Q: What is the target, and what kind of site does it offer?

A: It is a metal-dependent transcriptional regulator from Natrialbaceae. The site is a mostly helical, hydrophobic patch bordered by charged and polar residues.

Q: Here is the target sequence: MTDASQYLLVCYLAAEDGAESVSPGYVADELDRSPAVATETLQRLAEEGYLTYEPYDGATLTASGRETAAELYESYAVLATFFRDILELEDPEREAMALAGSVSTLVTERVADTLLETEDADSVDVPARQSTTENR

And here is the starting design, a 73-residue minibinder: QRFRFFADPGRDRELFDASGDAEFAYRVYRFLRRRARAGGSRRSVRRVVAKLYRLFRGNPEARQFVDLLRRAA

Computed backbone of the complex, before any changes:
Amino acid sequence: MTDASQYLLVCYLAAEDGAESVSPGYVADELDRSPAVATETLQRLAEEGYLTYEPYDGATLTASGRETAAELYESYAVLATFFRDILELEDPEREAMALAGSVSTLVTERVADTLLETEDADSVDVPARQSTTENR
Amino acid sequence: QRFRFFADPGRDRELFDASGDAEFAYRVYRFLRRRARAGGSRRSVRRVVAKLYRLFRGNPEARQFVDLLRRAA
């Protein structure tokens, strides 16, 4: 399901940059797809309720699509940070986009934990509760 | 499932269609292998290997790529 996730992410990132909608051409360029494939995919996502798509107005995320895309973005951002800071890849965003929606929530959370361990090795969360009722 | 495969053209494509966690592990393996062959630091690869084993705990399919990374240059 990575392809659909990539489309939703592109729409989300564009909206964060102030775009009201995205064209099939814009999405095709961002994802290195043909315009025909991009149009077809946007139409399918619209049928599924993630976005509205008008041939000359482009695609706009619905409330449901935005919620889904925001979750994908959180995973994407964690993965991009891992690729950038831990692996030092040249194009971490591109690699994170390629995996968008494919990596489980479990692994994504573990990646986030790894990032915290690397940055906060000397300053771990002070247990406000002290109970340590949760043994890890 | 496909746990344990060394990267070759047919297996690489087949593993791409497996779980996304395995694909993540495969991509990390491929990048670090390529970097090591280009003269990148092998010590930093070893530190990443430990992290990768923890990331993929309970997922033998993904861990197979970490095993390959540990052994490969």

How do they meet?

A: Every structure and binding verdict here comes from computation, not from experiment. On the binder's second helix, Phe24 nestles among the target's Leu79, Phe82, Phe83, Leu99, Val103, Val107 and Val111. The binder's third helix lies along the target from Val107 to Thr118. Each mutant is made from, and compared with, the best design so far, the incumbent.

Q: What does mutating the binder's phenylalanine 24 to tryptophan do?

A: The mutant is a far poorer predicted binder. It cannot be placed reliably on the target, which suggests that the hydrophobic pocket around Phe24 has no room for the larger double ring.

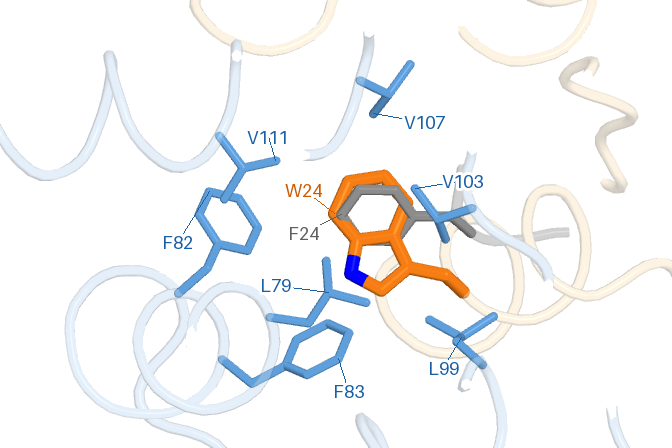
Phenylalanine 24 to tryptophan, overlaid on the earlier pose, with the old side chain gray, the new one orange, and target residues including Phe82, Phe83 and Leu99 blue. In every panel, a dashed line is a polar contact in that particular model; a bond that most other predictions lack is treated as absent in the text.

Q: What about valine 28 to leucine with lysine 51 to glutamine?

A: Together they are predicted to be very harmful. Val28, on the second helix, touches the target's Leu87, while Lys51, on the third, meets the target's Thr114 and hydrogen-bonds to Thr118. The mutant has no dependable placement, and either mutation could be responsible.

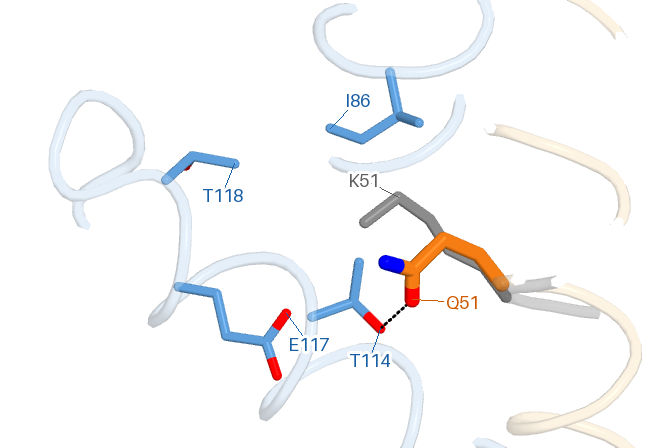
Lysine 51 to glutamine, with target Ile86, Thr114, Glu117 and Thr118.

Q: And arginine 54 to tryptophan?

A: That mutant is far inferior by the score. This third-helix position trades a salt bridge with the target's Glu117 for contact with its Arg110, and the binder's Leu32 loses touch with target Leu87. Giving up the charge pair probably contributes.

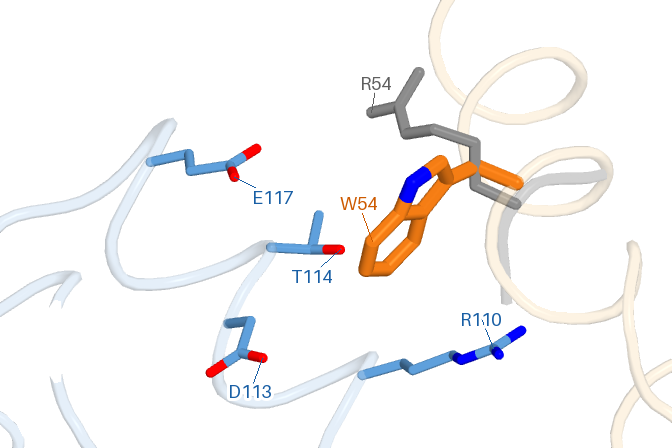
Arginine 54 to tryptophan, with target Arg110, Asp113, Thr114 and Glu117.

Q: How does valine 28 to isoleucine fare?

A: It gives a better predicted binder, which becomes the incumbent. Ile28 keeps the contact with the target's Leu87 and also reaches Phe82. Isoleucine adds a carbon while keeping valine's branch near the backbone, plausibly filling a small hydrophobic gap.

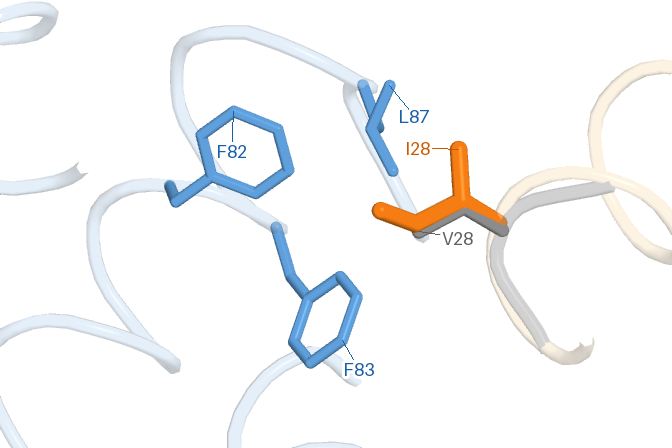
Valine 28 to isoleucine, with target Phe82, Phe83 and Leu87.

Q: What happens with phenylalanine 24 to leucine plus arginine 54 to glutamate?

A: The mutant is much less likely to bind, by the model. Leu24 retains the target's Leu79, Phe83 and Val103 but loses the rest of the pocket, and the binder moves. Position 54 only grazes the target before and after. This pair alone cannot apportion the damage.

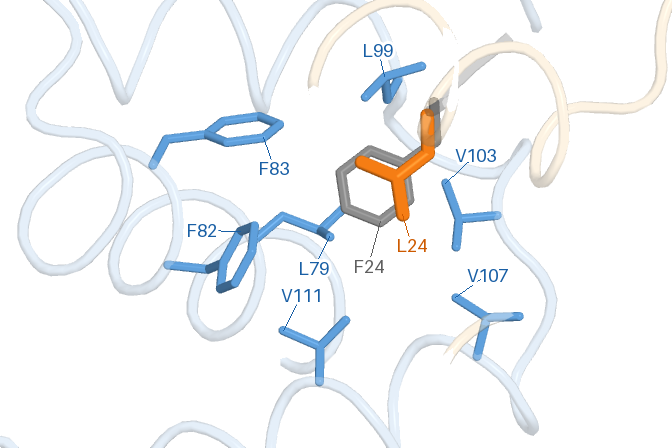
Phenylalanine 24 to leucine in the double mutant, with target residues including Leu79, Phe83 and Val103.

Q: And phenylalanine 24 to leucine by itself?

A: It is predicted to be very harmful even alone. Leu24 reaches only the target's Phe83, Leu99 and Val103, and the binder again changes position. Hydrophobicity seems insufficient without the breadth of the flat phenyl ring.

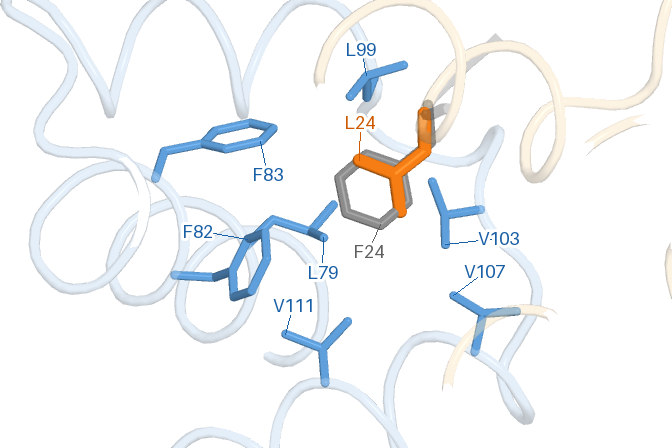
Phenylalanine 24 to leucine, with target residues including Phe83, Leu99 and Val103.

Q: Suppose phenylalanine 24 to leucine comes with phenylalanine 31 to arginine?

A: That is a far poorer predicted binder. In the incumbent, Phe24 fills the pocket and Phe31, further along the same helix, rests against the target's Leu89. The mutant's placement is too uncertain to read, but Leu24 alone is enough for a large decline.

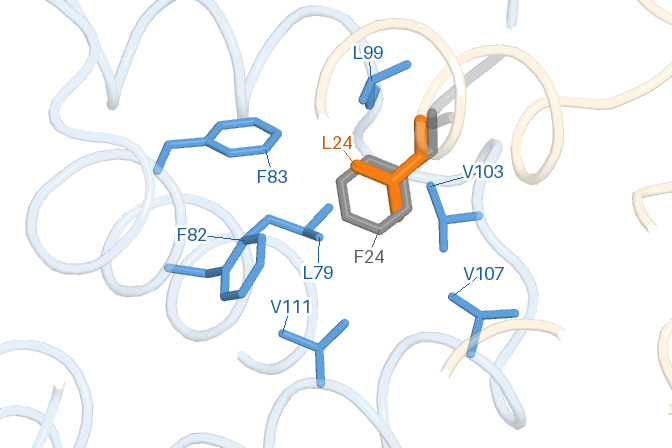
Phenylalanine 24 to leucine in this pairing, with target residues including Phe82, Val107 and Val111.

Q: What does phenylalanine 31 to arginine do alone?

A: It is predicted to be harmless, but brings no gain and is not kept. Arg31 still touches the target's Leu89 and adds a salt bridge with Glu95, while the binder's Ile28 loses target Phe82. These changes may offset each other.

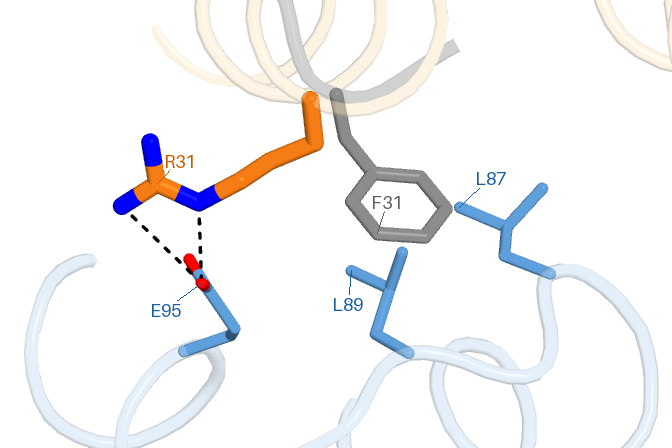
Phenylalanine 31 to arginine, with target Leu87, Leu89 and Glu95.

Q: How about arginine 57 to proline?

A: The mutant is far inferior by the score. Arg57, in the loop after the third helix, makes a backbone hydrogen bond to the target's Arg110 despite their like charges. Pro57 touches Arg110 without that bond. The binder shifts, its Leu55 loses a backbone bond to Arg110 as Arg54 gains one, and its Asp21 sits less snugly against target Ser104. Proline's rigid ring may distort the backbone here.

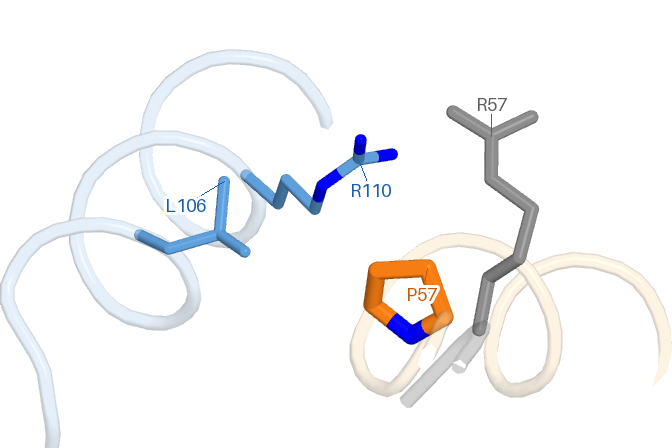
Arginine 57 to proline, with target Leu106 and Arg110.

Q: What comes of aspartate 21 to phenylalanine?

A: This mutant is much less likely to bind, by the model. Asp21, early in the second helix, hydrogen-bonds to both the backbone and side chain of the target's Ser104 and touches Val107. A phenyl ring cannot make those bonds, which may be why no trustworthy arrangement emerges.

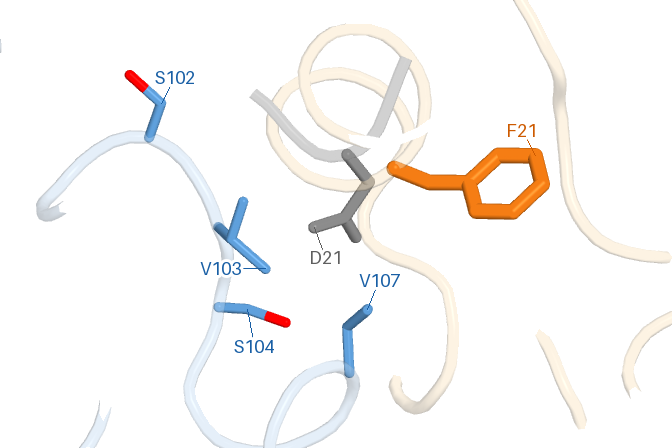
Aspartate 21 to phenylalanine, with target Ser102, Val103, Ser104 and Val107.

Q: And phenylalanine 6 to methionine?

A: It is about level by the score, so the incumbent stays. Neither side chain at this loop position makes lasting contact with the target.

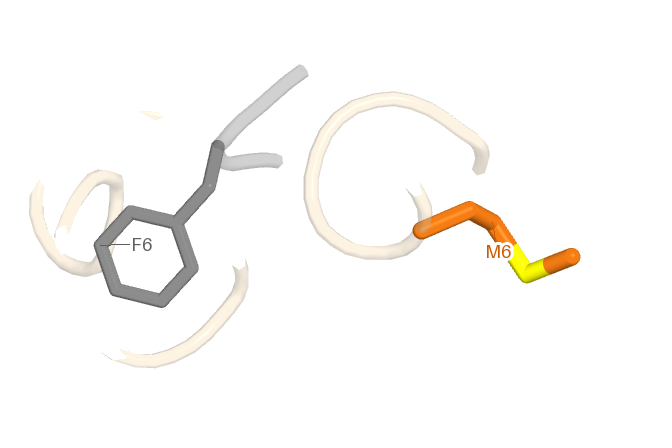
Phenylalanine 6 to methionine, with the old binder overlaid on the new pose and no target residue near enough to draw.

Q: What about arginine 54 to glutamate on its own?

A: It yields a poorer predicted binder. In this incumbent, Arg54 only brushes the target's Arg110 and Glu117; Glu54 brushes Arg110 alone, and the binder moves. Such faint contacts explain little, though a positive charge near Glu117 may matter, as the tryptophan mutant also suggests.

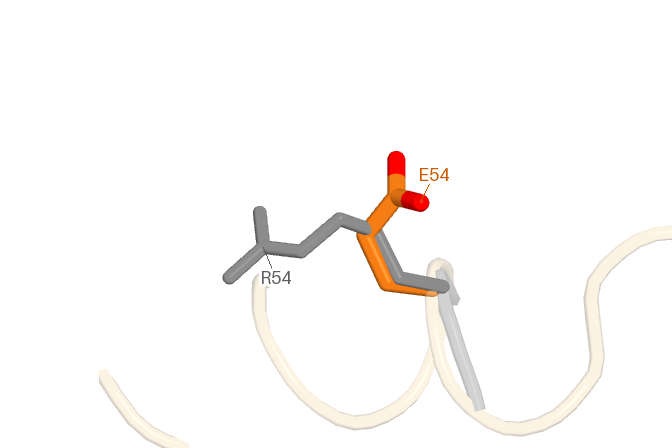
Arginine 54 to glutamate, with the old binder overlaid on the new pose and no target residue near enough to draw.

Q: How does valine 48 to tryptophan turn out?

A: It is predicted to be harmful. Val48, on the third helix, touches the target's Leu87, whereas Trp48 meets Phe82 and Ile86. Meanwhile the binder's Ile28, Lys51 and Leu55 lose target Leu87, Thr114 and Phe82, respectively. The bulky ring seems to make its contacts at its neighbors' expense.

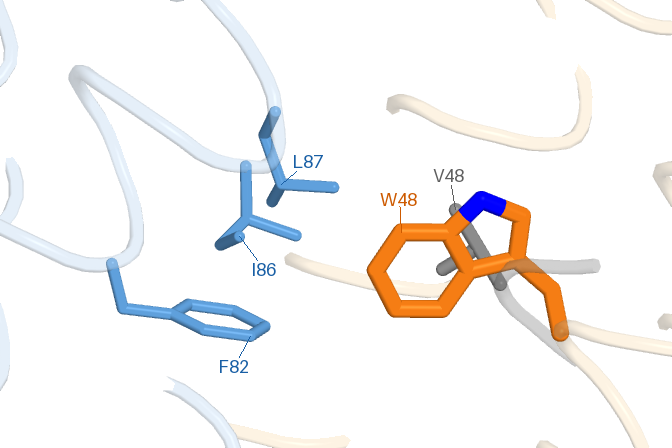
Valine 48 to tryptophan, with target Phe82, Ile86 and Leu87.

Q: What of leucine 55 to valine with arginine 57 to proline?

A: The mutant is inferior by the score. Val55, late in the third helix, keeps the backbone bond to the target's Arg110 and the contact with Val111, but no longer leans on Phe82 or Arg110. Pro57 again lacks its bond to Arg110. The binder shifts, and its Val48 and Lys51 reach target Ile86. Proline is the likelier culprit, given its effect alone.

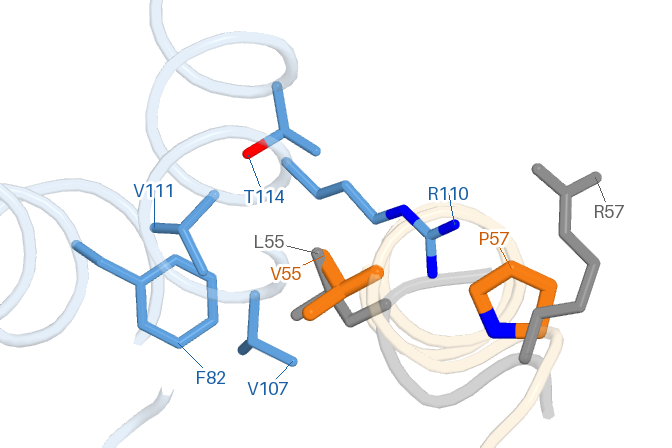
Leucine 55 to valine and arginine 57 to proline, with target residues including Phe82, Arg110 and Val111.

Q: And valine 45 to isoleucine with leucine 55 to valine?

A: The pair is predicted to be helpful, and both mutations join Ile28 in the incumbent. Val55 gives up the target's Phe82 but holds Arg110 and Val111, backbone bond included. The binder's Val48 gains target Ile86, and its Lys51 hydrogen-bonds to the backbone of target Thr114. Position 45, also on the third helix, has no consistent target contact either way. The helix may seat better, but neither mutation can be credited alone.

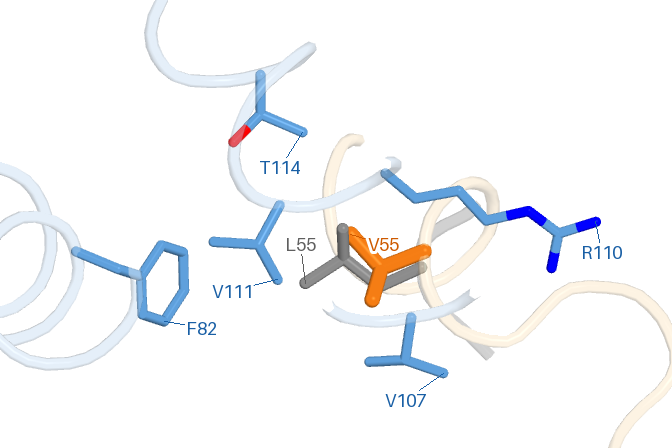
Leucine 55 to valine, with target Phe82, Val107, Arg110, Val111 and Thr114.

Q: What does arginine 57 to glutamine do?

A: The mutant is about as likely to bind, by the model, and is not carried forward. Gln57 preserves the backbone bond to the target's Arg110 and removes the like charge beside it. Set against proline, this suggests that the backbone matters more here than the charge.

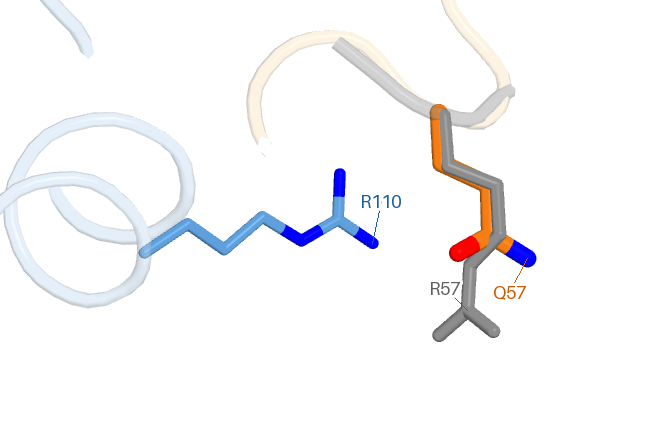
Arginine 57 to glutamine, with target Arg110.

Q: How about phenylalanine 24 to tryptophan with phenylalanine 56 to valine?

A: That is a far poorer predicted binder. Phe56, ending the third helix, touches the target's Val107, as Phe24 does. The mutant finds no convincing position, so shrinking residue 56 apparently fails to make room for Trp24.

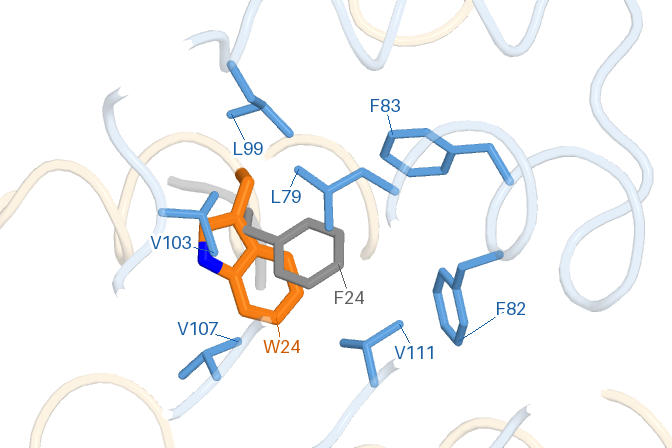
Phenylalanine 24 to tryptophan, overlaid on the earlier pose, with target residues including Val103, Val107 and Val111.

Q: And glutamate 23 to arginine with phenylalanine 24 to tryptophan?

A: The combination is predicted to be very harmful. Glu23 lies against the target's Leu99, beside Phe24's pocket, and the mutant cannot be positioned with any certainty. Trp24 could account for this, leaving the effect of Arg23 unknown.

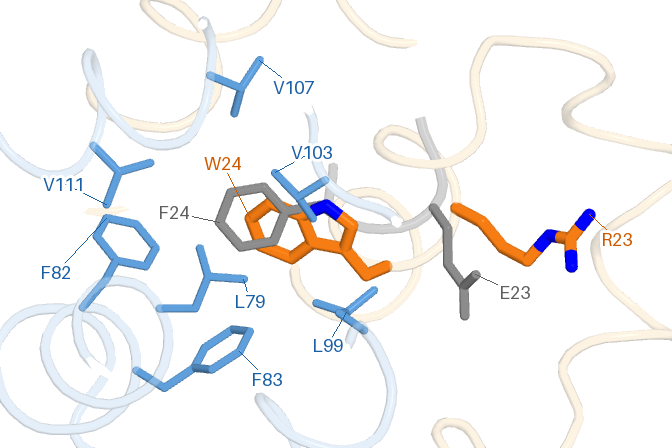
Glutamate 23 to arginine and phenylalanine 24 to tryptophan, overlaid on the earlier pose, with target residues including Phe83, Leu99 and Val103.

Q: Which design is best overall?

A: The incumbent carrying valine 28 to isoleucine, valine 45 to isoleucine and leucine 55 to valine. It is a better predicted binder than the start, and its interface is modelled with confidence.

Its sequence is: QRFRFFADPGRDRELFDASGDAEFAYRIYRFLRRRARAGGSRRSIRRVVAKLYRVFRGNPEARQFVDLLRRAA

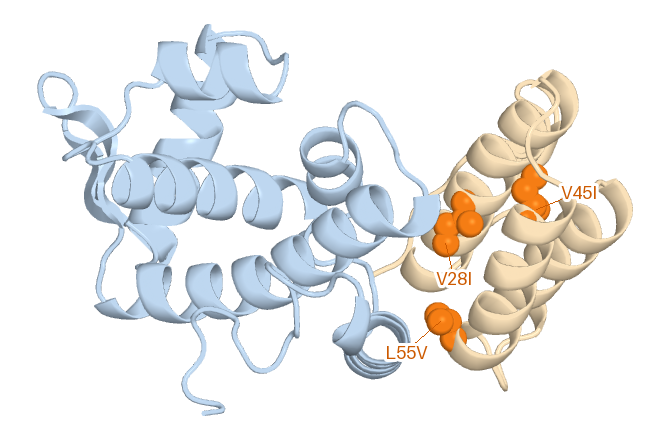
The whole final complex, with the target pale blue, the binder pale orange and the side chains that differ from the start as orange spheres.

Q: So what does this target want from a binder?

A: The predictions favor phenylalanine at binder position 24, filling the hydrophobic pocket, and isoleucine at 28, against the target's Phe82 and Leu87. On the third helix they favor modest branched side chains: valine at 48, and isoleucine at 45 together with valine at 55. Around that core they prefer aspartate at 21 for the target's Ser104, arginine at 54 near its Glu117, and a backbone at 55 and 57 that can hydrogen-bond to its Arg110.

The binder tolerates methionine at 6, arginine at 31 and glutamine at 57. The predictions argue against leucine or tryptophan at 24, phenylalanine at 21, tryptophan at 48, tryptophan or glutamate at 54, and proline at 57.